Mutating a minibinder against a Baekduia STAS domain-containing protein

Target sequence: MSVTSRVEHVALSGELDPVGSPGVLRAVRRAIRGGADAVVLHLEAVTFIDSSGLRALLGATDAADAAGVQLLILPGTQRVMDVVEAARLTGRLPFVGLP

Starting binder sequence: MKALSEEAILEILEIIAKYMGVPNGKKLIGELKKELSPEEKEKAKKLFKLPNKKFIEFVNFVIEAVRKNPKNKDEAFVEALKEWIKRL

The two are predicted to dock like this:
């Protein structure tokens, strides 16, 4: 039996649009299935986000909550964070380190 | 909701420390644990039972403290942990 880490990093990149957004939930679910107690989601390499991406972040948050896994989200670029703020989601998603 | 283990919390704090430019977070946390009084150690156990939202607030409290003290990041990291423990 091998348990290597209780905290899993998920580094997202590229566009979180209808094509890229399903990958968000898949990556978080993989970390949960792998036994993570917490997931740290990195957005710094994300170049674009739309409503599909926002729904994916919400879905990942819900999946982590349902599994009893602590999710933390490190912020992305200002462009990405402006979209999150315009949707009024900065307080609904578990961001840490917001300016 | 399942409480985070001590090991998971320490890993998160190390990740946050590195994110803030405090690369020796594990060592600093270890030294802090040795300096805590028995009363402070009991209070620190409450970190393992924080609701998810409160844990996010804790992490943000630490991040903000380090950001406010860019020339003394290591000390700011440790002092923020101590301060939060006192509030528990």
């Amino acid at each position: 039996m091998s348990v290597t880490s209780r905290v899993e990093h998920v580094a997202l990149s590229g566009e979180l649009d209808p094509v890229g957004s399903p990958g968000v939930l898949r990556a978080v679910r993989r970390a949960i299935r792998g036994g993570a107690d917490a997931v740290v989601l990195h957005l710094e390499a994300v170049t674009f986000i739309d409503s599909s991406g926002l729904r994916a972040l919400l879905g990942a948050t819900d999946a982590a909550d349902a599994a009893g896994v602590q999710l933390l989200i490190l912020p992305g670029t200002q462009r990405v964070m402006d979209v999150v703020e315009a949707a009024r989601l900065t307080g609904r998603l578990p961001f840490v380190g917001l300016p | 909701m399942k409480a985070l283990s001590e090991e998971a919390i320490l890993e998160i704090l190390e990740i946050i420390a590195k994110y803030m430019g405090v690369p020796n977070g594990k060592k600093l946390i270890g030294e802090l644990k040795k300096e805590l009084s028995p009363e402070e150690k009991e209070k620190a156990k409450k970190l393992f039972k924080l609701p998810n939202k409160k844990f996010i607030e804790f992490v943000n409290f630490v991040i903000e403290a380090v950001r406010k003290n860019p020339k003394n990041k290591d000390e700011a990291f440790v002092e923020a942990l101590k301060e939060w423990i006192k509030r528990l």

All structures and binding outcomes here come from computation, not from measurement.

Round 1. Problem: The starting binder is the first template, meaning the best design so far. Its Asn52, in helix 4, hydrogen-bonds to target Asp65 and packs against Gln70. Does Asn52→Asp help or hurt? Solution: It is predicted to hurt, so the template stays. Those contacts disappear, as do binder Ile56's with target Pro94 and binder Asn60's with the Phe95 backbone. The new carboxylate lies near Asp65 and probably repels it.

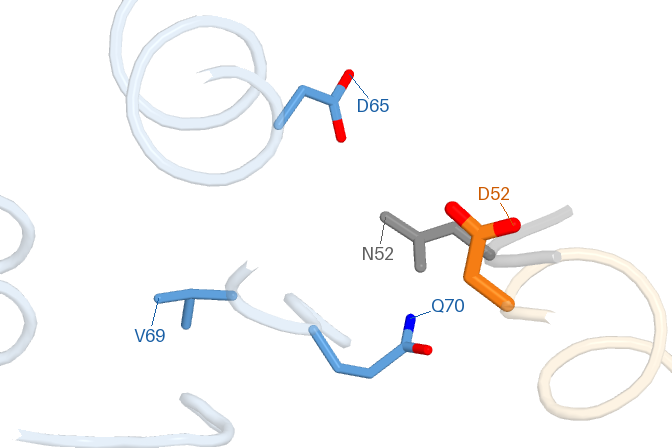
Asn52→Asp near target Asp65, Val69 and Gln70, with the old side chain gray, the new one orange and target residues blue. Only one of the repeated predictions is pictured each time, with dashes for its possible hydrogen bonds; only those that persist from model to model count as bonds in the text.

Round 2. Problem: Binder Glu11, in helix 1, hydrogen-bonds to target Ser5 and the Val7 backbone, and rests on Val7. Relative to the template, would Glu11→Asp be expected to raise or lower binding? Solution: Lower it, most likely, so Glu11 is kept. Only the Val7 packing survives. Aspartate has the same charge but is one carbon shorter, perhaps too short to reach the hydrogen-bond partners.

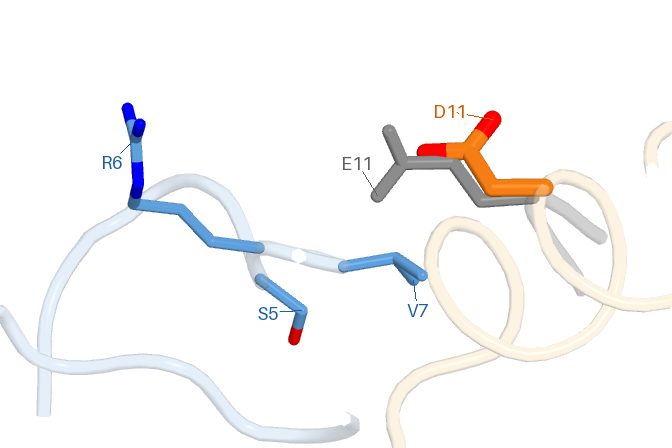
Glu11→Asp beside target Ser5, Arg6 and Val7.

Round 3. Problem: Binder Asn52 contacts target Asp65 and Gln70. Should we expect Asn52→Leu to boost binding? Solution: No, expect a steep decline, and the template stands. Leucine still meets Gln70 but cannot hydrogen-bond to Asp65. Binder Phe55, Ile56 and Asn60 lose contacts too, suggesting that the polar side chain helps seat helix 4.

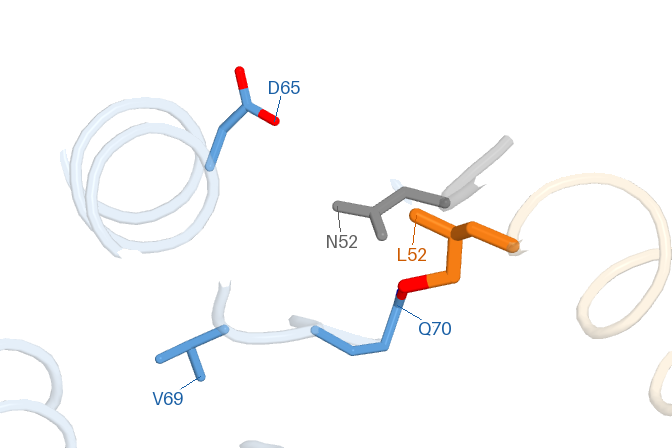
Asn52→Leu with target Asp65, Val69 and Gln70.

Round 4. Problem: Binder Lys2, in the N-terminal loop, only grazes target Gly68. Would Lys2→Arg be a step backward? Solution: No, the prediction is more like standing still, and Lys2 stays. Arginine brushes Gly68 just as lightly, so exchanging positive side chains at this edge seems to matter little.

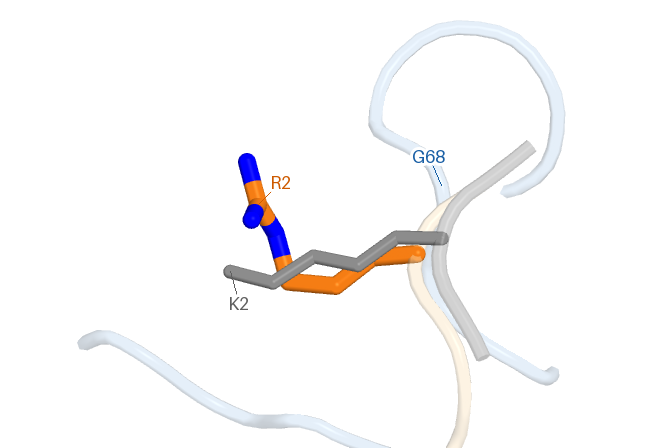
Lys2→Arg near target Gly68.

Round 5. Problem: Binder Glu11 hydrogen-bonds to target Ser5 and the backbone of Val7. How does Glu11→Tyr alter recognition of the target? Solution: Modelled recognition worsens, and the mutation is dropped. Tyrosine lies against Val7 without those bonds, while binder Ile56 and Asn60 lose touch with target Pro94 and Phe95. A ring apparently cannot replace the flexible, polar reach of glutamate.

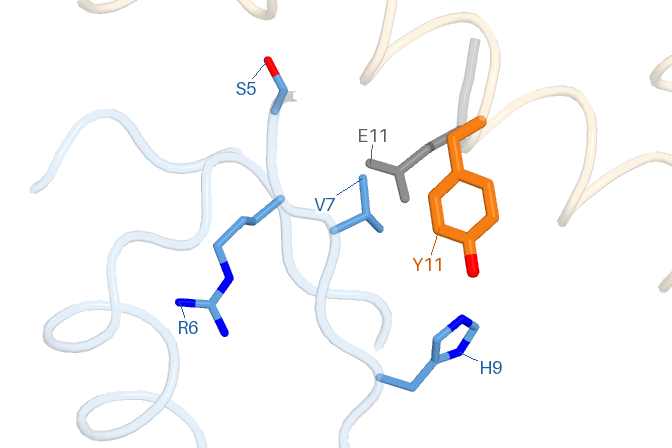
Glu11→Tyr alongside target Ser5, Arg6, Val7 and His9.

Round 6. Problem: In binder helix 1, Glu11 contacts target Ser5 and Val7, and Tyr19 packs against target Leu74. What is the expected effect of Glu11→Leu + Tyr19→Phe? Solution: The pair is expected to diminish binding and is discarded. Leu11 keeps only the Val7 packing, and Phe19 still meets Leu74. Losing glutamate's hydrogen bonds would fit the earlier rounds, but the mutations cannot be judged separately.

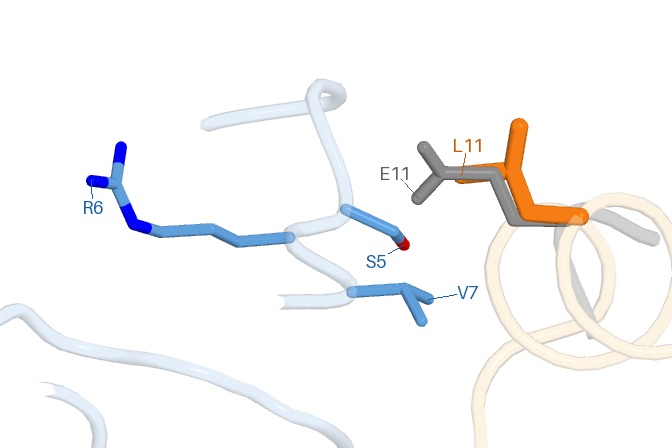
Glu11→Leu with target Ser5, Arg6 and Val7.

Round 7. Problem: Binder Tyr19 leans on Leu74, in a target strand. Does Tyr19→Arg help or hurt? Solution: It is predicted to help, and this variant becomes the template. Arg19 also leans on Leu74, as the hydrocarbon stem of an arginine can. With no new contact, the reason for the gain is unclear.

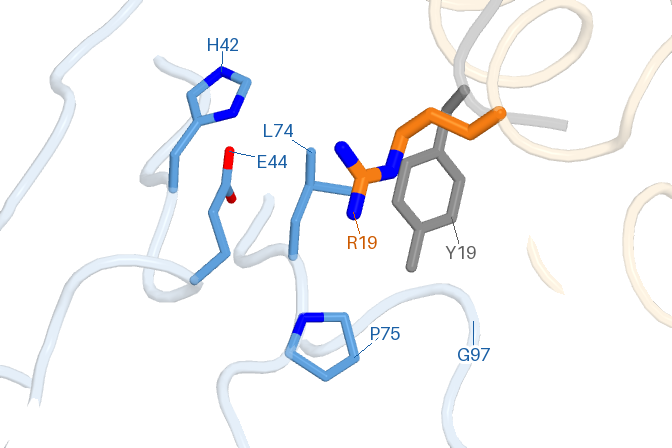
Tyr19→Arg among target His42, Glu44, Leu74, Pro75 and Gly97.

Round 8. Problem: In the new template, Ile15 in helix 1 touches target His9, while Trp84 in helix 5 has no lasting contact with the target. Would Ile15→Leu + Trp84→Phe be expected to raise or lower binding? Solution: Raise it, most likely, and both join the template. Leu15 packs against target Val40, and Phe84 stays off the interface. Leucine's branching may suit the target's strands better, but an indirect effect of Phe84 is also possible.

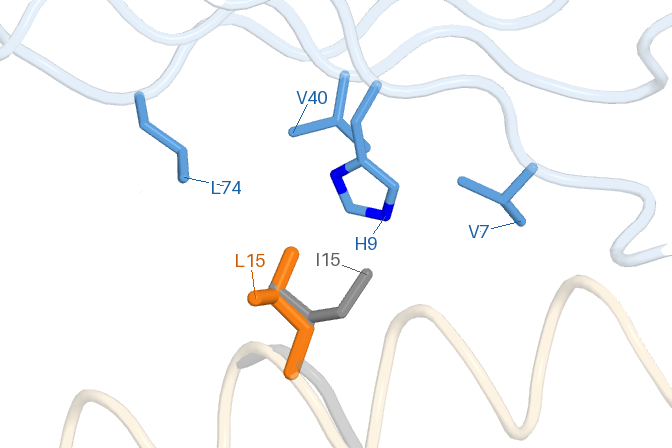
Ile15→Leu facing target Val7, His9, Val40 and Leu74.

Round 9. Problem: Binder Leu4, in the N-terminal loop, sits against target Asp37 and Gln70. Should we expect Leu4→Ile to boost binding? Solution: Yes, a boost is likely, and Ile4 enters the template. It keeps the same partners, and binder Ala8 now packs on Asp37 too. Branching closer to the backbone may settle the loop and the start of helix 1 against the target.

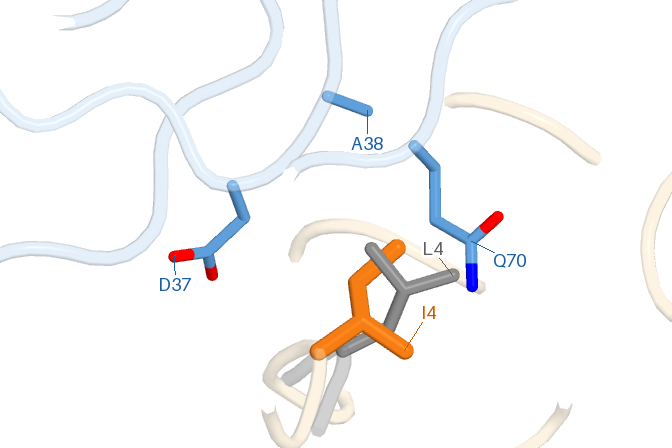
Leu4→Ile next to target Asp37, Ala38 and Gln70.

Round 10. Problem: Binder Ile56, in helix 4, packs against target Leu72, Pro94 and Val96. Would Ile56→Lys be a step backward? Solution: Yes, predicted binding worsens, so Ile56 remains. Lysine holds on to Pro94 alone, and binder Ser5 stops packing on target Ser5. This hydrophobic patch probably suits a branched, nonpolar side chain better than a charged one.

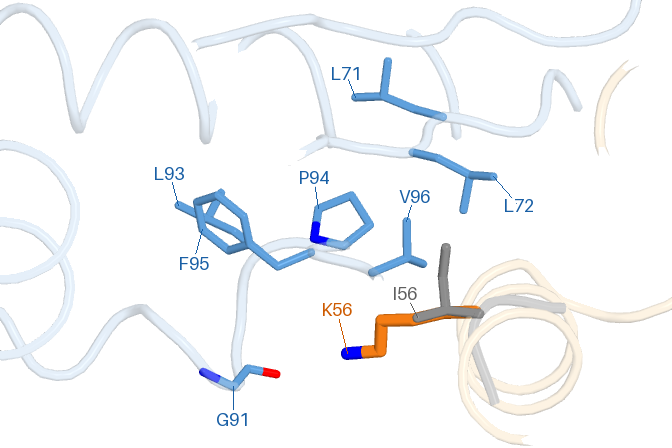
Ile56→Lys with surrounding target residues, including Leu72, Pro94 and Val96.

Round 11. Problem: Binder Ile12, in helix 1, rests on target Val7 and Leu72, and the backbone of binder loop residue Leu50 hydrogen-bonds to target Gln70. How does Ile12→Leu + Leu50→Lys alter recognition? Solution: Modelled recognition worsens sharply, and neither is kept. Leu12 retains its partners, but Lys50 has no stable contact, and binder Asn52 loses its hydrogen bonds to Gln70 and the Leu71 backbone. A disturbed loop around position 50 is plausible, though Leu12 may share the blame.

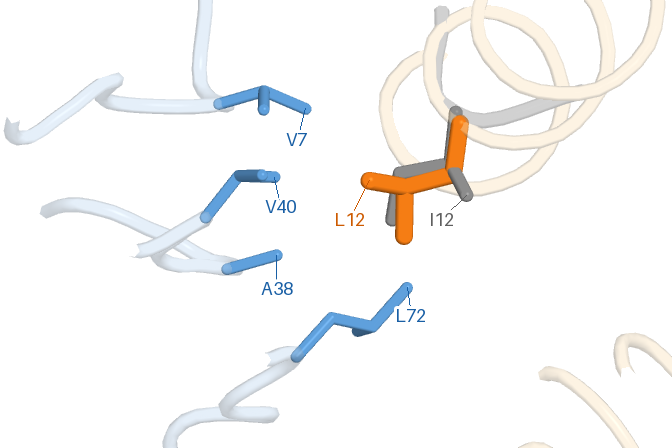
Ile12→Leu among target Val7, Ala38, Val40 and Leu72.

Round 12. Problem: In the current template, binder Asn52 hydrogen-bonds to target Gln70 and the Leu71 backbone. What is the expected effect of Asn52→Asp in this setting? Solution: It is expected to diminish binding, so Asn52 stays. Aspartate merely packs on Gln70 and again lies near Asp65. Binder Leu50 loses its bond to Gln70, and binder Ser5 its packing on target Ser5. Charge repulsion and the loss of the amide's hydrogen-bond donor probably both count.

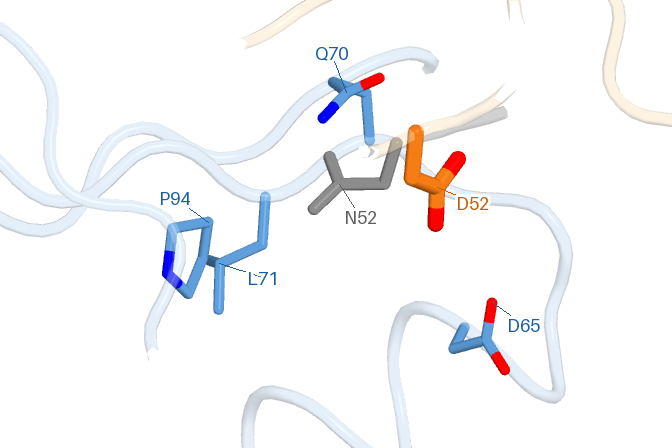
Asn52→Asp near target Asp65, Gln70, Leu71 and Pro94.

Round 13. Problem: Binder Leu15 now packs on target His9 and Val40. Binder Asn60, in helix 4, rests on target Val96 and hydrogen-bonds to the backbone of Phe95 and Gly97. Does Leu15→Gln + Asn60→Trp help or hurt? Solution: It is predicted to hurt badly, and the template is unchanged. The variant cannot be placed reliably on the target, so its contacts are unknown. A polar group at a nonpolar contact, a bulky ring in place of a small amide, or both could be responsible.

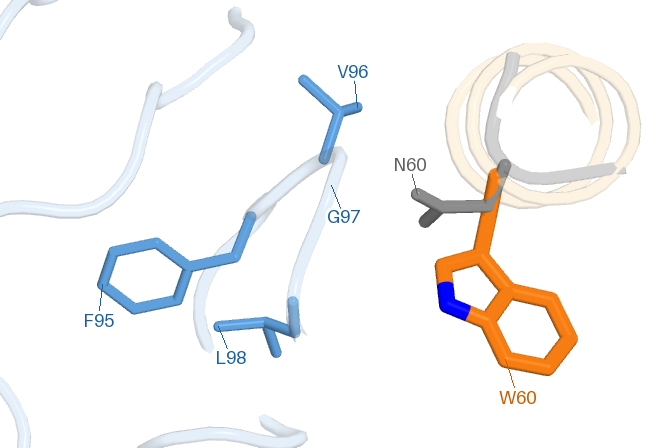
Asn60→Trp, overlaid on the template's pose, with target Phe95, Val96, Gly97 and Leu98.

Round 14. Problem: Binder Ser5, in the N-terminal loop, packs on target Ser5 and hydrogen-bonds to it and to Asp37, which its backbone also bonds. Would Ser5→Ile be expected to raise or lower binding? Solution: Lower it, most likely, so serine is retained. Isoleucine hardly reaches Asp37, and binder Lys2 and Ala8 lose their packing, although binder Glu11 regains a bond to target Ser5. A small hydroxyl side chain seems to suit this polar spot.

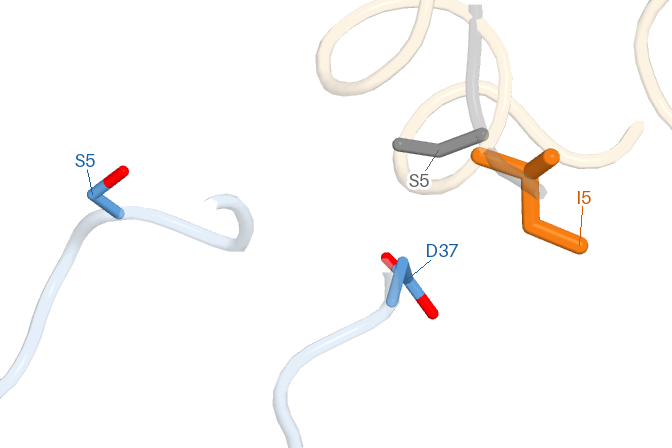
Binder Ser5→Ile beside target Ser5 and Asp37.

Round 15. Problem: Binder Ile4 packs against target Asp37 and Gln70, and the backbone of binder Leu50 bonds to Gln70. Should we expect Ile4→Leu + Leu50→His to boost binding? Solution: No, expect a large decline, and the template holds. Leu4 keeps the same partners, but His50 makes no persistent contact. Binder Lys2 gains a salt bridge to Asp37, while binder Ser5 loses contacts with target Ser5 and Asp37. Reversing round 9 probably costs something, so His50 cannot take all the blame.

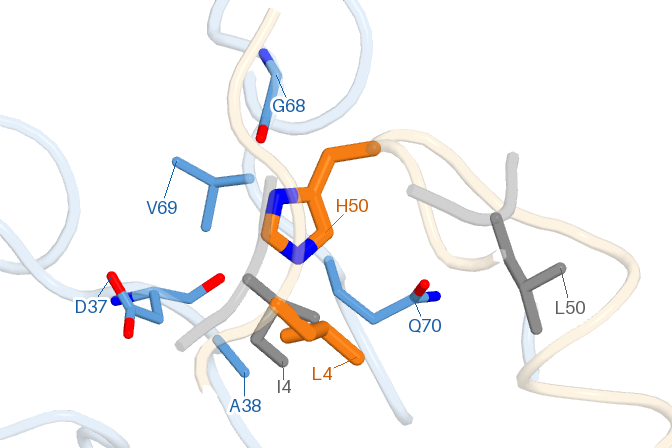
Ile4→Leu + Leu50→His with target Asp37, Ala38, Gly68, Val69 and Gln70.

Round 16. Problem: Binder Asn60 touches Val96 and hydrogen-bonds to the backbone of Phe95 and Gly97 in the target's C-terminal loop. Would Asn60→Met be a step backward? Solution: Yes, predicted binding worsens greatly, and Asn60 stays. Methionine packs on Val96 and Gly97 without those bonds. Binder Arg19 shifts from target Leu74 to Leu98, and binder Ile63 and Arg67 lose contacts with the loop. Other gains, including a salt bridge from binder Lys2 to Asp37, apparently cannot replace the amide's hold on the backbone.

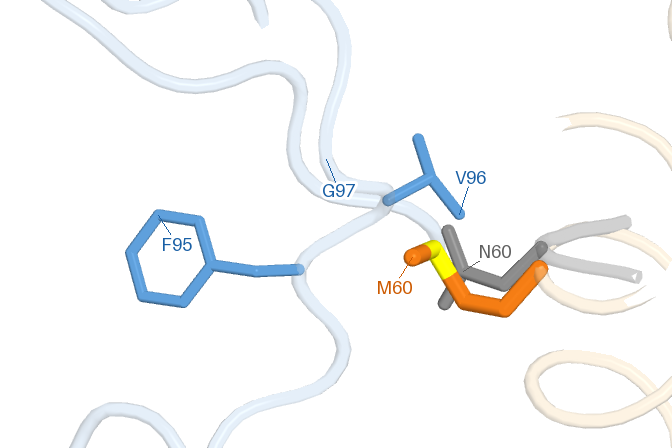
Asn60→Met against target Phe95, Val96 and Gly97.

Round 17. Problem: Binder Ala8, in helix 1, sits against target Asp37. How does Ala8→Trp alter recognition? Solution: Modelled recognition worsens, so Ala8 is kept. Trp8 packs on target Asp37, Ala38 and Gln70, and its backbone bonds to target Ser5. However, binder Ser5 loses hydrogen bonds and binder Lys2 leaves Gly68, suggesting that the large ring displaces the N-terminal loop.

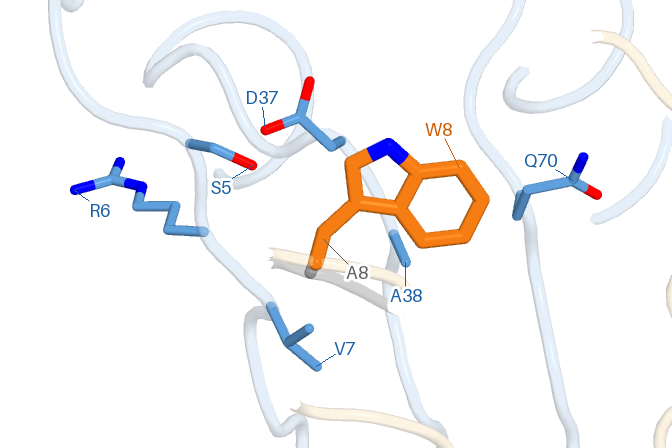
Ala8→Trp among target Ser5, Arg6, Val7, Asp37, Ala38 and Gln70.

Round 18. Problem: Binder Asn52 hydrogen-bonds to target Gln70 and the Leu71 backbone. What is the expected effect of Asn52→Val? Solution: It is expected to diminish binding greatly, and the template stays. Valine only skims Asp65 and Gln70, and binder Ser5 parts from target Ser5. Binder Arg19 gains a salt bridge to target Glu44, and binder Val59 packs on Leu72, but these seem not to compensate. As with leucine, the likely fault is a side chain that cannot hydrogen-bond.

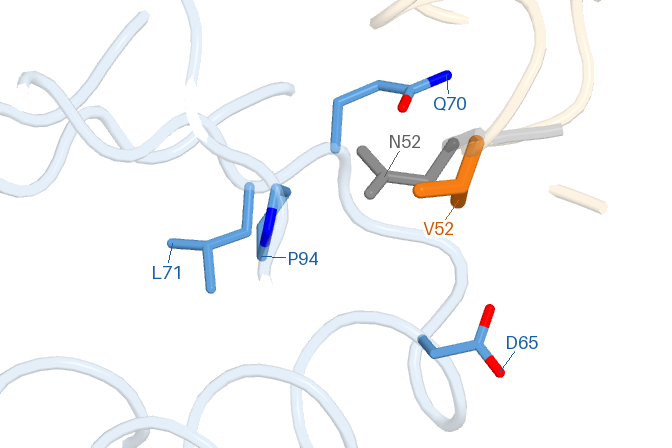
Asn52→Val with target Asp65, Gln70, Leu71 and Pro94.

The best design overall is the round 9 template, carrying Leu4→Ile + Ile15→Leu + Tyr19→Arg + Trp84→Phe. It is predicted to bind far better than the starting binder, with a confidently modelled interface.

Final binder sequence: MKAISEEAILEILELIAKRMGVPNGKKLIGELKKELSPEEKEKAKKLFKLPNKKFIEFVNFVIEAVRKNPKNKDEAFVEALKEFIKRL

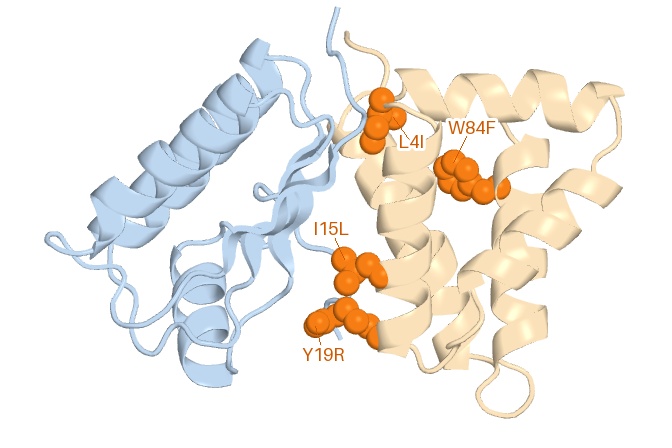
The final complex, with the target pale blue, the binder pale orange and side chains that differ from the start as orange spheres.

The predictions favor a binder that combines hydrophobic packing with well-placed neutral hydrogen bonders. Binder Ile12 and Leu15 cover target Val7, His9, Val40 and Leu72, while binder Phe55, Ile56, Val59 and Ile63 together cover Leu72, Pro94 and Val96. Asparagine is favored at binder position 52, facing Gln70 and the Leu71 backbone, and at position 60, where it joins binder Arg67 in bonding to the backbone of the target's C-terminal loop.

Elsewhere on the binder, the predictions favor isoleucine at 4, serine at 5 and a small alanine at 8, all beside target Asp37, and arginine at 19 over target Leu74. Glutamate is preferred at 11, although its early hydrogen bonds are absent from the final model. Leu50 is worth keeping, though it was never mutated alone. The predictions argue against a negative charge near target Asp65, a lysine at binder position 56, a bulky ring at 8, and nonpolar replacements at 5, 52 or 60.